# Shaping a minibinder against a HicB-like antitoxin

An isoleucine on one of the target's strands lies at the centre of this site, where a binder can both pair with its backbone and cover its nonpolar side chain. The target is a HicB-like antitoxin domain-containing protein from a toxin-antitoxin system, and the sequence shown may be just one domain of it.

Target: MEKFQVIKNGIVFELEPEEEGGFTITAPSLPGCISYGKTIDEALEMIKDAMRGWLEVAKEEGIDIPEEVEKAVFVTH

Starting design: QERNAEIEISAKELEEALRRIREDVVDIPEDLRLTVRLTGPNRFTITLRIGDRVITGTGKFPEPIKSEATLIHYGAKAAASLLEALQQ

Predicted complex (target, then binder):
């Protein structure tokens, strides 16, 4: 099955249906951030925790973080 | 002493893993080493080492990870994401 994109809170996520079911989810704006869910909604929820970990490392490394990424993870609304 | 599961993957092994899952794979540096380590029942990190560069990624699952094959599968996908970003 083909990869597809979902945009949520201004962030593009890439989802790939797995042959065994469920979806692998990555965030191209946060390279190496990955998660999985049995449904699209679960995958979107699960990647939030992985994104927080990614952002913590990025801040420690002095990497510039786009405002839309920071808003999507740390600031709701 | 008991430790979290850790798997080290060479550039050749990563290429083979990505080919099995039909990822479009960019050139993989021959000196690349990938470590995939469970940091909790359903969390893992990857460390991608290329020469002196060390880059990390993170992953999380809704359920405890049951097999090394699953860990390698998702670790390889995370590594592909890192490699694509490095080559832009």
């Amino acid at each position: 099955m083909e990869k597809f994109q979902v945009i949520k809170n201004g962030i593009v996520f890439e989802l790939e249906p797995e042959e065994e079911g469920g979806f692998t989810i990555t965030a191209p704006s946060l390279p190496g951030c990955i998660s999985y869910g049995k449904t699209i909604d679960e995958a979107l929820e699960m990647i939030k925790d992985a994104m927080r970990g990614w952002l913590e490392v990025a801040k420690e490394e002095g990497i510039d973080i786009p405002e839309e990424v920071e808003k999507a993870v740390f600031v709701t609304h | 002493q008991e430790r979290n599961a850790e798997i080290e993957i060479s550039a050749k092994e990563l290429e083979e893993a990505l080919r099995r899952i039909r990822e479009d794979v960019v050139d993989i540096p021959e000196d690349l080493r990938l470590t995939v380590r469970l940091t909790g029942p359903n969390r893992f990190t990857i460390t991608l080492r290329i020469g002196d560069r060390v880059i990390t990624g993170t992953g999380k699952f809704p359920e405890p990870i049951k097999s090394e094959a699953t860990l390698i599968h998702y670790g390889a996908k995370a590594a592909a994401s890192l490699l694509e970003a490095l080559q832009q």

The 88-residue binder meets the target mainly through strand 4, the following loop and helix 2. All structures here are computed, and each mutation's effect is judged from a predicted interface, not measured. Each mutant is made from, and compared with, the working design, meaning the best so far.

## F61L

Q: Binder loop residue F61 rests against target Y36. What happens with leucine there?

A: Predicted affinity is about the same, and the mutation is not kept. L61 only grazes target S35, Y36 and M46, suggesting that the aromatic ring is dispensable.

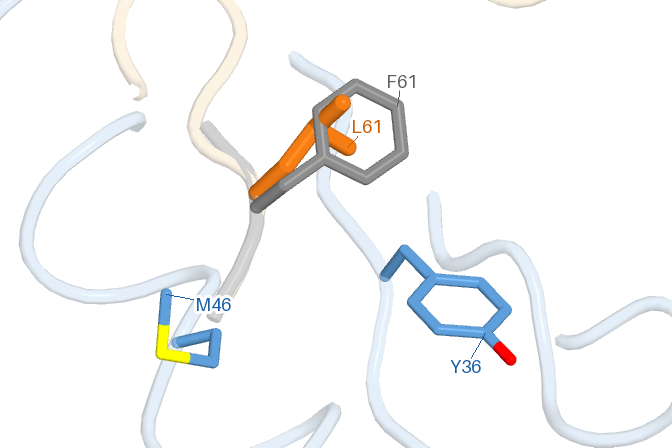
F61L beside target Y36 and M46, with the old side chain gray, the new one orange and target residues blue. Here and below, any dashes link polar atoms that lie close in one sampled model; the text counts only contacts that most of the models share.

## I21M

Q: I21, in binder helix 1, just brushes target E16. How does a more flexible methionine compare?

A: The ranking hardly moves, so I21 stays. M21 finds no consistent partner on the target, as might be expected at the fringe of the interface.

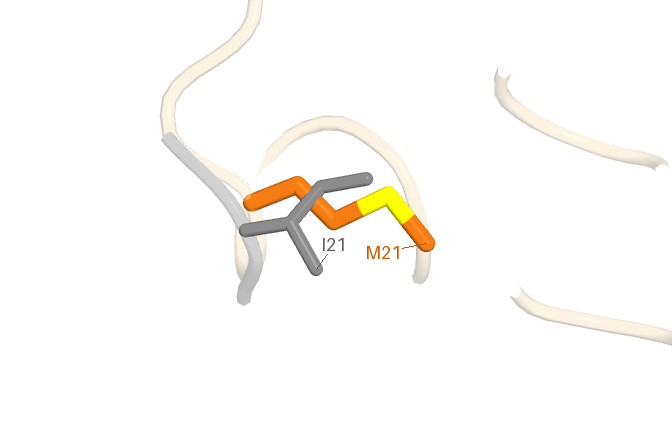
I21M, with no target residue near enough to be drawn.

## I21G and S81W

Q: Binder I21 skims target E16, while S81 in helix 2 hydrogen-bonds to the backbone of target G32. What if they become glycine and tryptophan?

A: The result is a large predicted loss, and the binder cannot be placed reliably. Tryptophan may crowd the target loop and glycine may loosen helix 1, but their effects cannot be separated here.

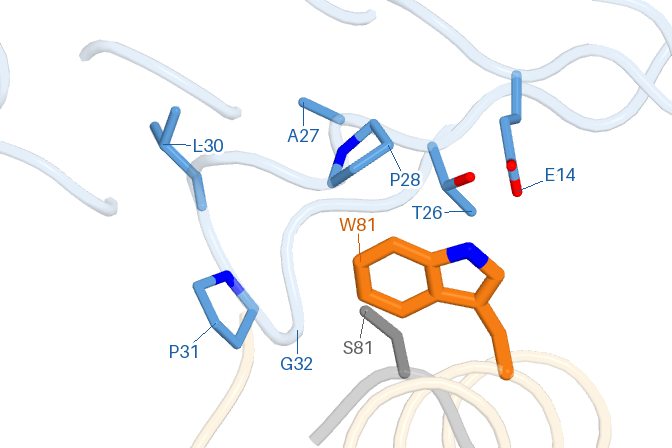
S81W with target residues including E14, T26, P31 and G32.

## R43H, G59D and Y74H

Q: In the binder, R43 on strand 3 has no lasting target contact, G59 on strand 4 grazes target I34, and Y74 on helix 2 lies against target T24 and Y36. How do two histidines and an aspartate fare?

A: This mutant ranks far worse, and its binding mode is uncertain. Aspartate could put a charge beside nonpolar I34, and H74 may cover the target's strands less well than tyrosine. Neither is tested alone.

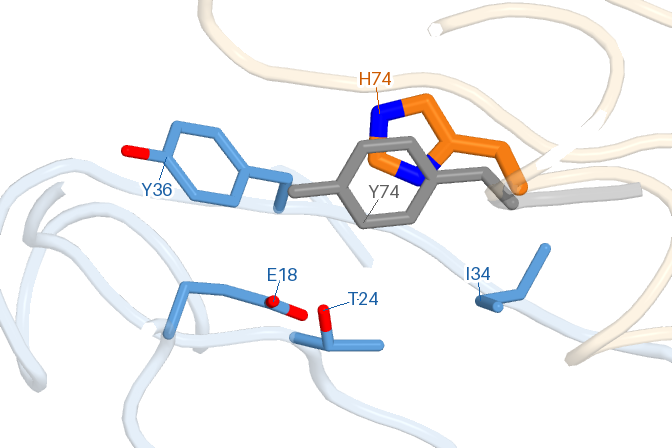
Y74H, laid onto the earlier design's pose, with target E18, T24, I34 and Y36.

## G57L and T58W

Q: On binder strand 4, G57 lightly touches target G32. T58 pairs its backbone with target G32 and I34 and hydrogen-bonds to the backbone of target A50. What do leucine and tryptophan do here?

A: Predicted affinity is lower, and no dependable complex emerges. Strand pairing needs a close approach, which the added bulk may obstruct.

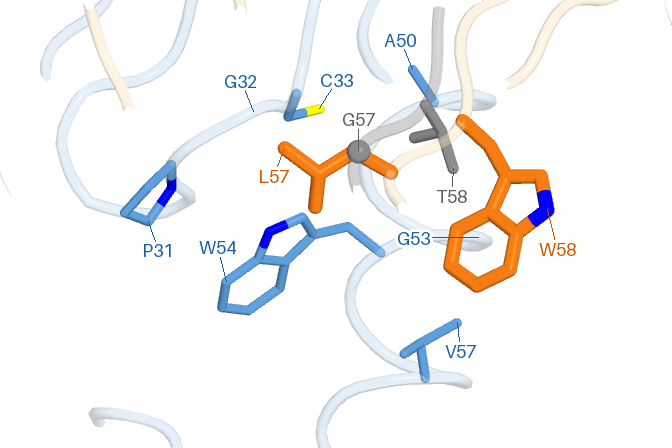
T58W and G57L, laid onto the earlier design's pose, with target residues including G32, A50, G53 and W54.

## R43K, A78Q and L82P

Q: Binder R43 has no regular target partner, while in helix 2, A78 sits against target I34 and L82 against target P31 and G32. What follows from lysine, glutamine and proline, respectively?

A: A large predicted loss follows, with the docking unresolved. Proline tends to break helices and glutamine brings a longer, polar side chain toward I34, so either could be responsible.

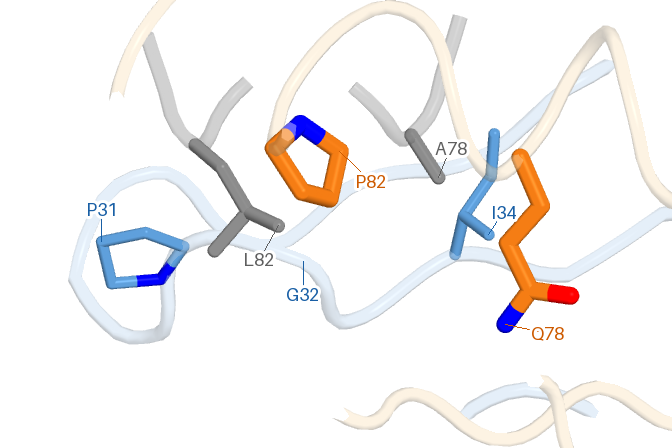
A78Q and L82P with target P31, G32 and I34.

## K77G

Q: K77, in binder helix 2, forms salt bridges with target E16 and E18 and leans on target T24. What is the effect of glycine?

A: The mutant ranks worse and has no trustworthy placement. Removing the positive charge that pairs with both glutamates is a likely cause, though glycine may also destabilize the helix.

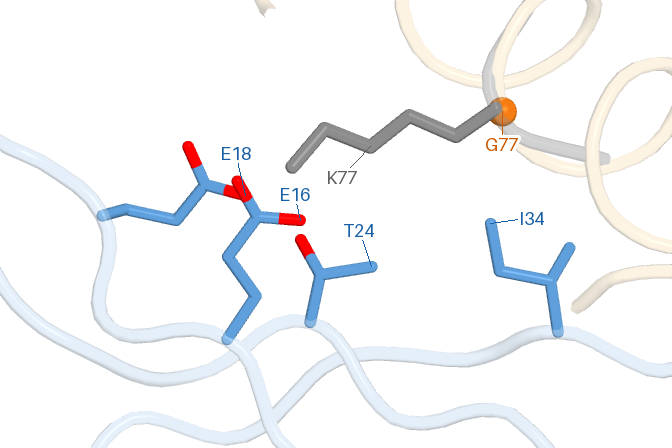
K77G with target E16, E18, T24 and I34.

## S81Y

Q: Binder S81 hydrogen-bonds to the main chain of target G32. How does tyrosine, with its hydroxyl on a ring, compare?

A: It brings a predicted loss, and its contacts cannot be read with confidence. Tyrosine's hydroxyl probably sits too far out to replace serine's. The start remains the working design.

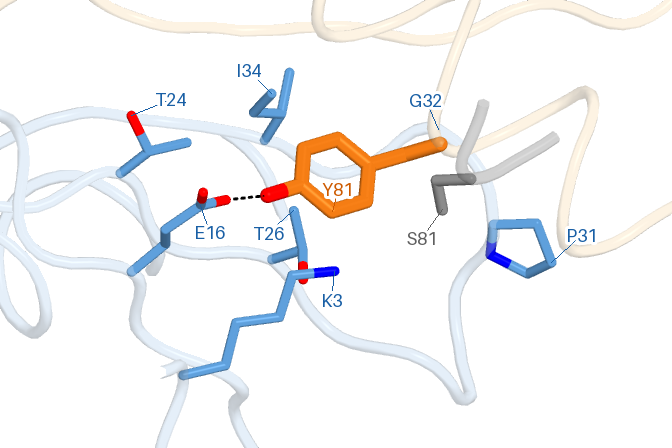
S81Y with target residues including T24, T26, P31, G32 and I34.

## T58V

Q: Binder T58 pairs with the target strand at G32 and I34 and hydrogen-bonds to the backbone of target A50. What if valine replaces its hydroxyl with a methyl group?

A: Predicted affinity is higher, and T58V enters the working design. V58 keeps the backbone pairing and nestles against G53 and W54 of the target helix, while binder T56 now meets target V57. This spot appears to favor a compact nonpolar side chain over a hydrogen-bonding one.

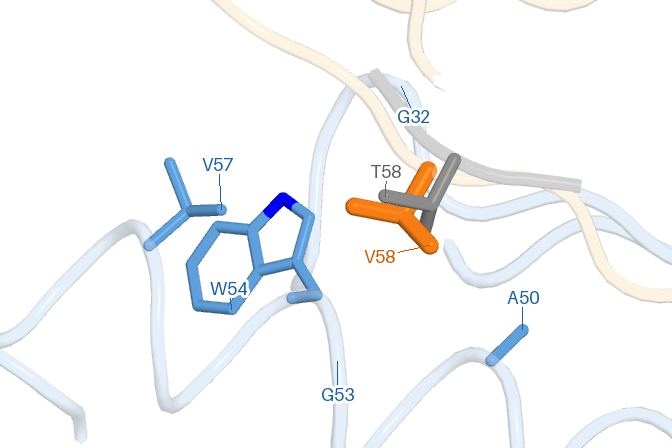
T58V with target G32, A50, G53, W54 and V57.

## S81L

Q: With V58 in place, binder S81 still bonds to the backbone of target G32. How does leucine fare?

A: It ranks far worse, leaving the binder's position in doubt. Leucine's side chain cannot make that hydrogen bond. Along with the tyrosine and tryptophan mutants, this suggests a need for something small and polar.

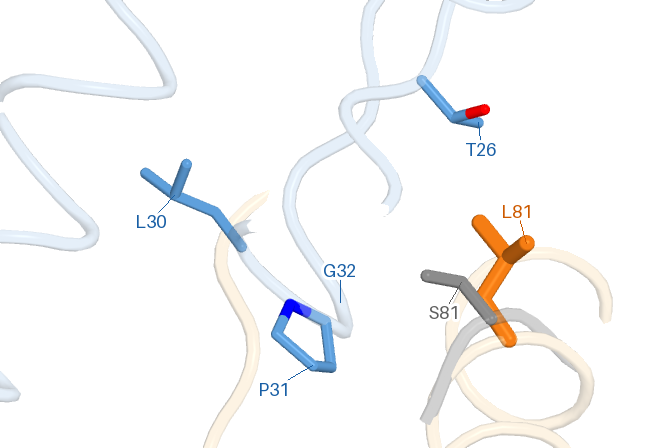
S81L with target T26, L30, P31 and G32.

## K60S, A78W and S81L

Q: K60, on binder strand 4, bonds through its backbone to target I34 and S35, lies along target D49 and A50, and forms a salt bridge with D49. Binder A78 touches target G32 and I34, and S81 bonds to G32. What do serine, tryptophan and leucine do together?

A: Predicted affinity is far lower, with no clear arrangement of the two chains. S81L alone already gives a large loss, so little can be concluded about the other two mutations.

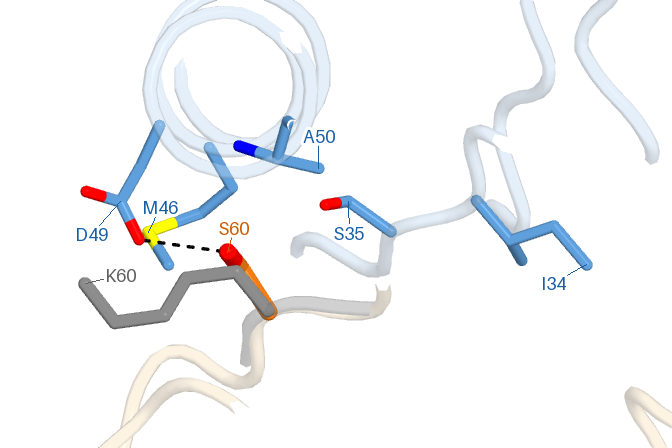
K60S with target I34, S35, M46, D49 and A50.

## F61H

Q: In the working design, binder F61 lies against target S35 and Y36. What does histidine's smaller, polar ring change?

A: The mutant ranks worse and is set aside. H61 still meets Y36, but helix 2 loses the contacts of H73 with target E18, Y74 with target T24 and A78 with target G32. Since leucine is tolerated, polarity seems a likelier cause than size.

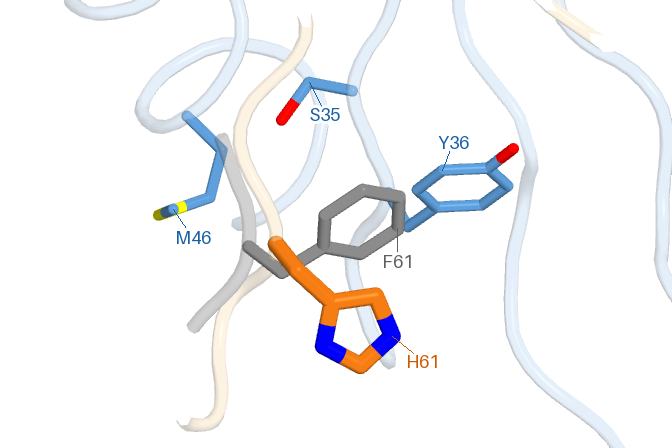
F61H with target S35, Y36 and M46.

## Y74F and L82V

Q: On binder helix 2, Y74 covers target T24, I34 and Y36, and L82 touches target P31 and G32. What comes of trimming them to phenylalanine and valine?

A: The pair gives a predicted gain, and both are carried forward. F74 keeps the same partners, while V82 retains only P31. The contacts do not explain the gain. Dropping a hydroxyl may suit the largely nonpolar patch, or valine may fit the target loop better, but neither mutation is isolated.

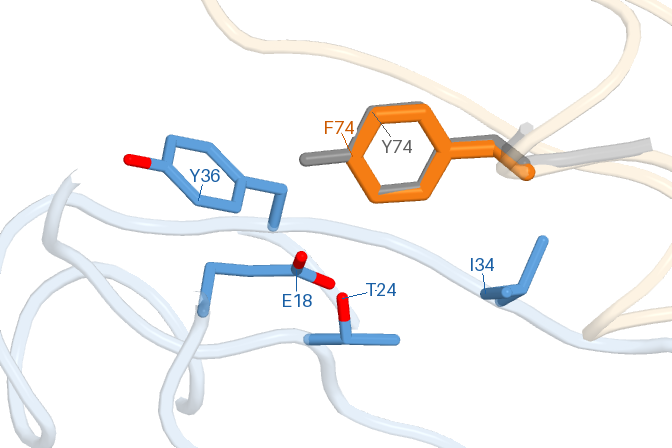
Y74F with target E18, T24, I34 and Y36.

## G57P, K60E and E84Q

Q: Binder G57 skims target G32 and W54. K60 bonds through its backbone to target I34 and S35 and rests on target D49 and A50, and E84 in helix 2 sits near the like-charged target E14. How do proline, glutamate and glutamine fare?

A: There is a large predicted loss. P57 presses on G32, while binder V58 loses its backbone bonds to G32 and I34 and its contact with W54. E60 keeps the S35 bond and meets target M46, but no longer pairs with I34 and puts negative charge beside D49. Q84 has no stable partner. Proline distorting the strand and glutamate repelling D49 are both plausible causes.

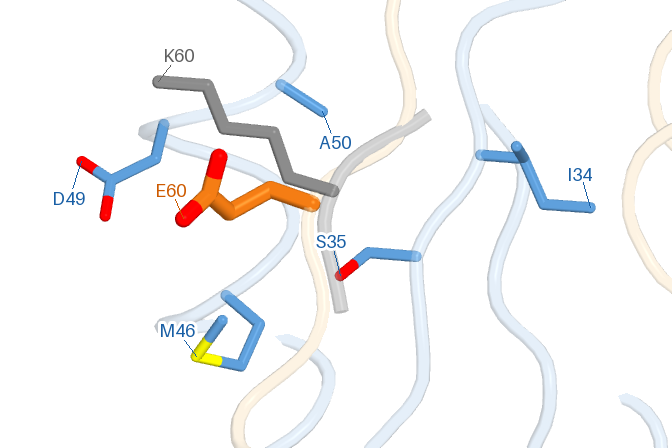
K60E with target I34, S35, M46, D49 and A50.

## E2L, D24K and F61L

Q: Binder loop residues E2 and D24 make no persistent target contact, and F61 rests on target Y36. What happens with leucine, lysine and leucine, respectively?

A: This mutant ranks better, and all three mutations join the working design. L2 and K24 still lack regular partners, and L61 only brushes target S35, Y36 and M46. Binder K60 regains its salt bridge with target D49, while H73 stops packing against target E18. F61L alone was neutral in the starting design. A less negative binder might suit this acidic target, but no single mutation can be credited.

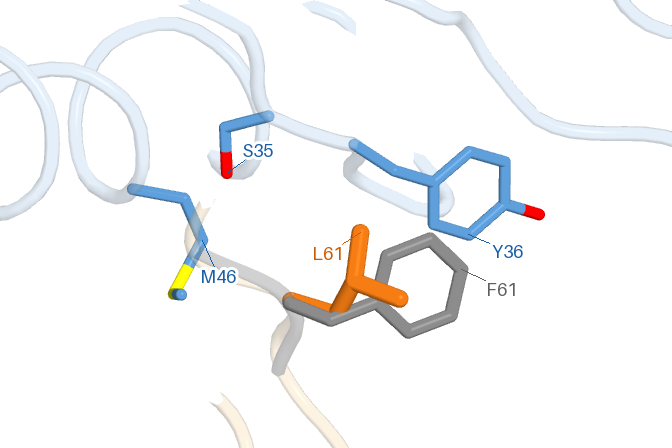
F61L with target S35, Y36 and M46.

## E63Y

Q: Binder loop residue E63 now makes only glancing contact with target K38. What does tyrosine do there?

A: Predicted affinity is essentially unchanged, so E63 stays. Y63 settles against target Y36, a contact that apparently adds little at the rim.

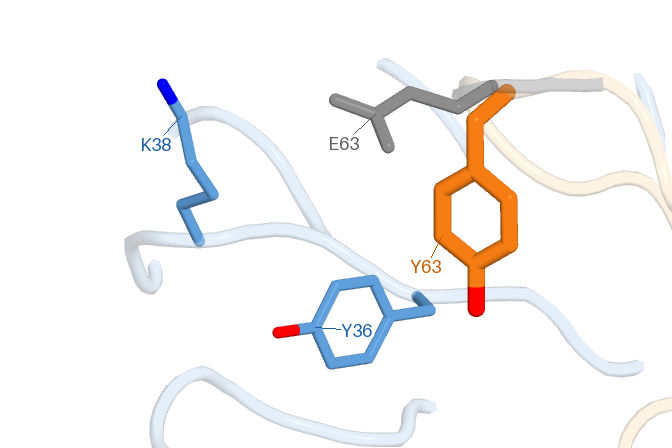
E63Y with target Y36 and K38.

## The final design and what the target wants

The best design overall carries E2L, D24K, T58V, F61L, Y74F and L82V. It ranks far better than the start, and its interface is predicted with confidence.

Final design: QLRNAEIEISAKELEEALRRIREKVVDIPEDLRLTVRLTGPNRFTITLRIGDRVITGVGKLPEPIKSEATLIHFGAKAAASVLEALQQ

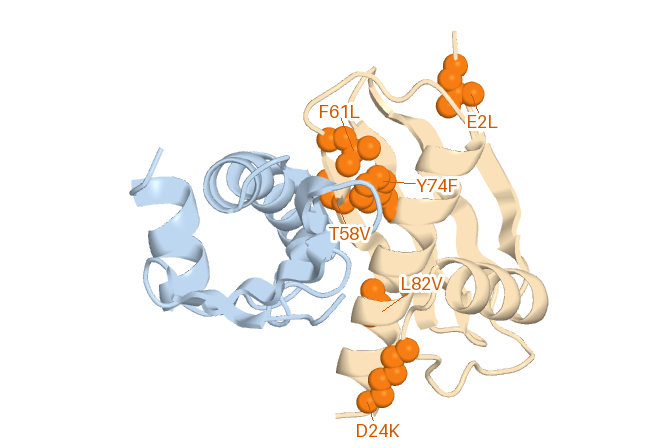
The whole final complex, with the target pale blue, the binder pale orange and side chains that differ from the start as orange spheres.

The predictions favor a binder strand whose backbone pairs with target G32 and I34 through positions 58 and 60. Position 58 does best with compact, nonpolar valine against target G53 and W54. Lysine at 60 complements target D49, and T56 reaches target V57 and E61.

On helix 2, the favored design sets nonpolar F74 against target T24 and Y36, small A78 against target G32 and I34, and V82 and A85 against target P31. Binder F44 helps cover I34. Single mutations support keeping positive K77 between target E16 and E18, and small, polar S81 at the backbone of G32. In the loop, position 61 accepts phenylalanine or leucine, and position 63 glutamate or tyrosine.

The predictions argue against large side chains at binder position 81, glycine at 77 and histidine at 61. With less certainty, because the mutations come in combination, they also disfavor bulk at 57, 58 or 78, acidic residues at 59 or 60, and proline within the interface strand or helix.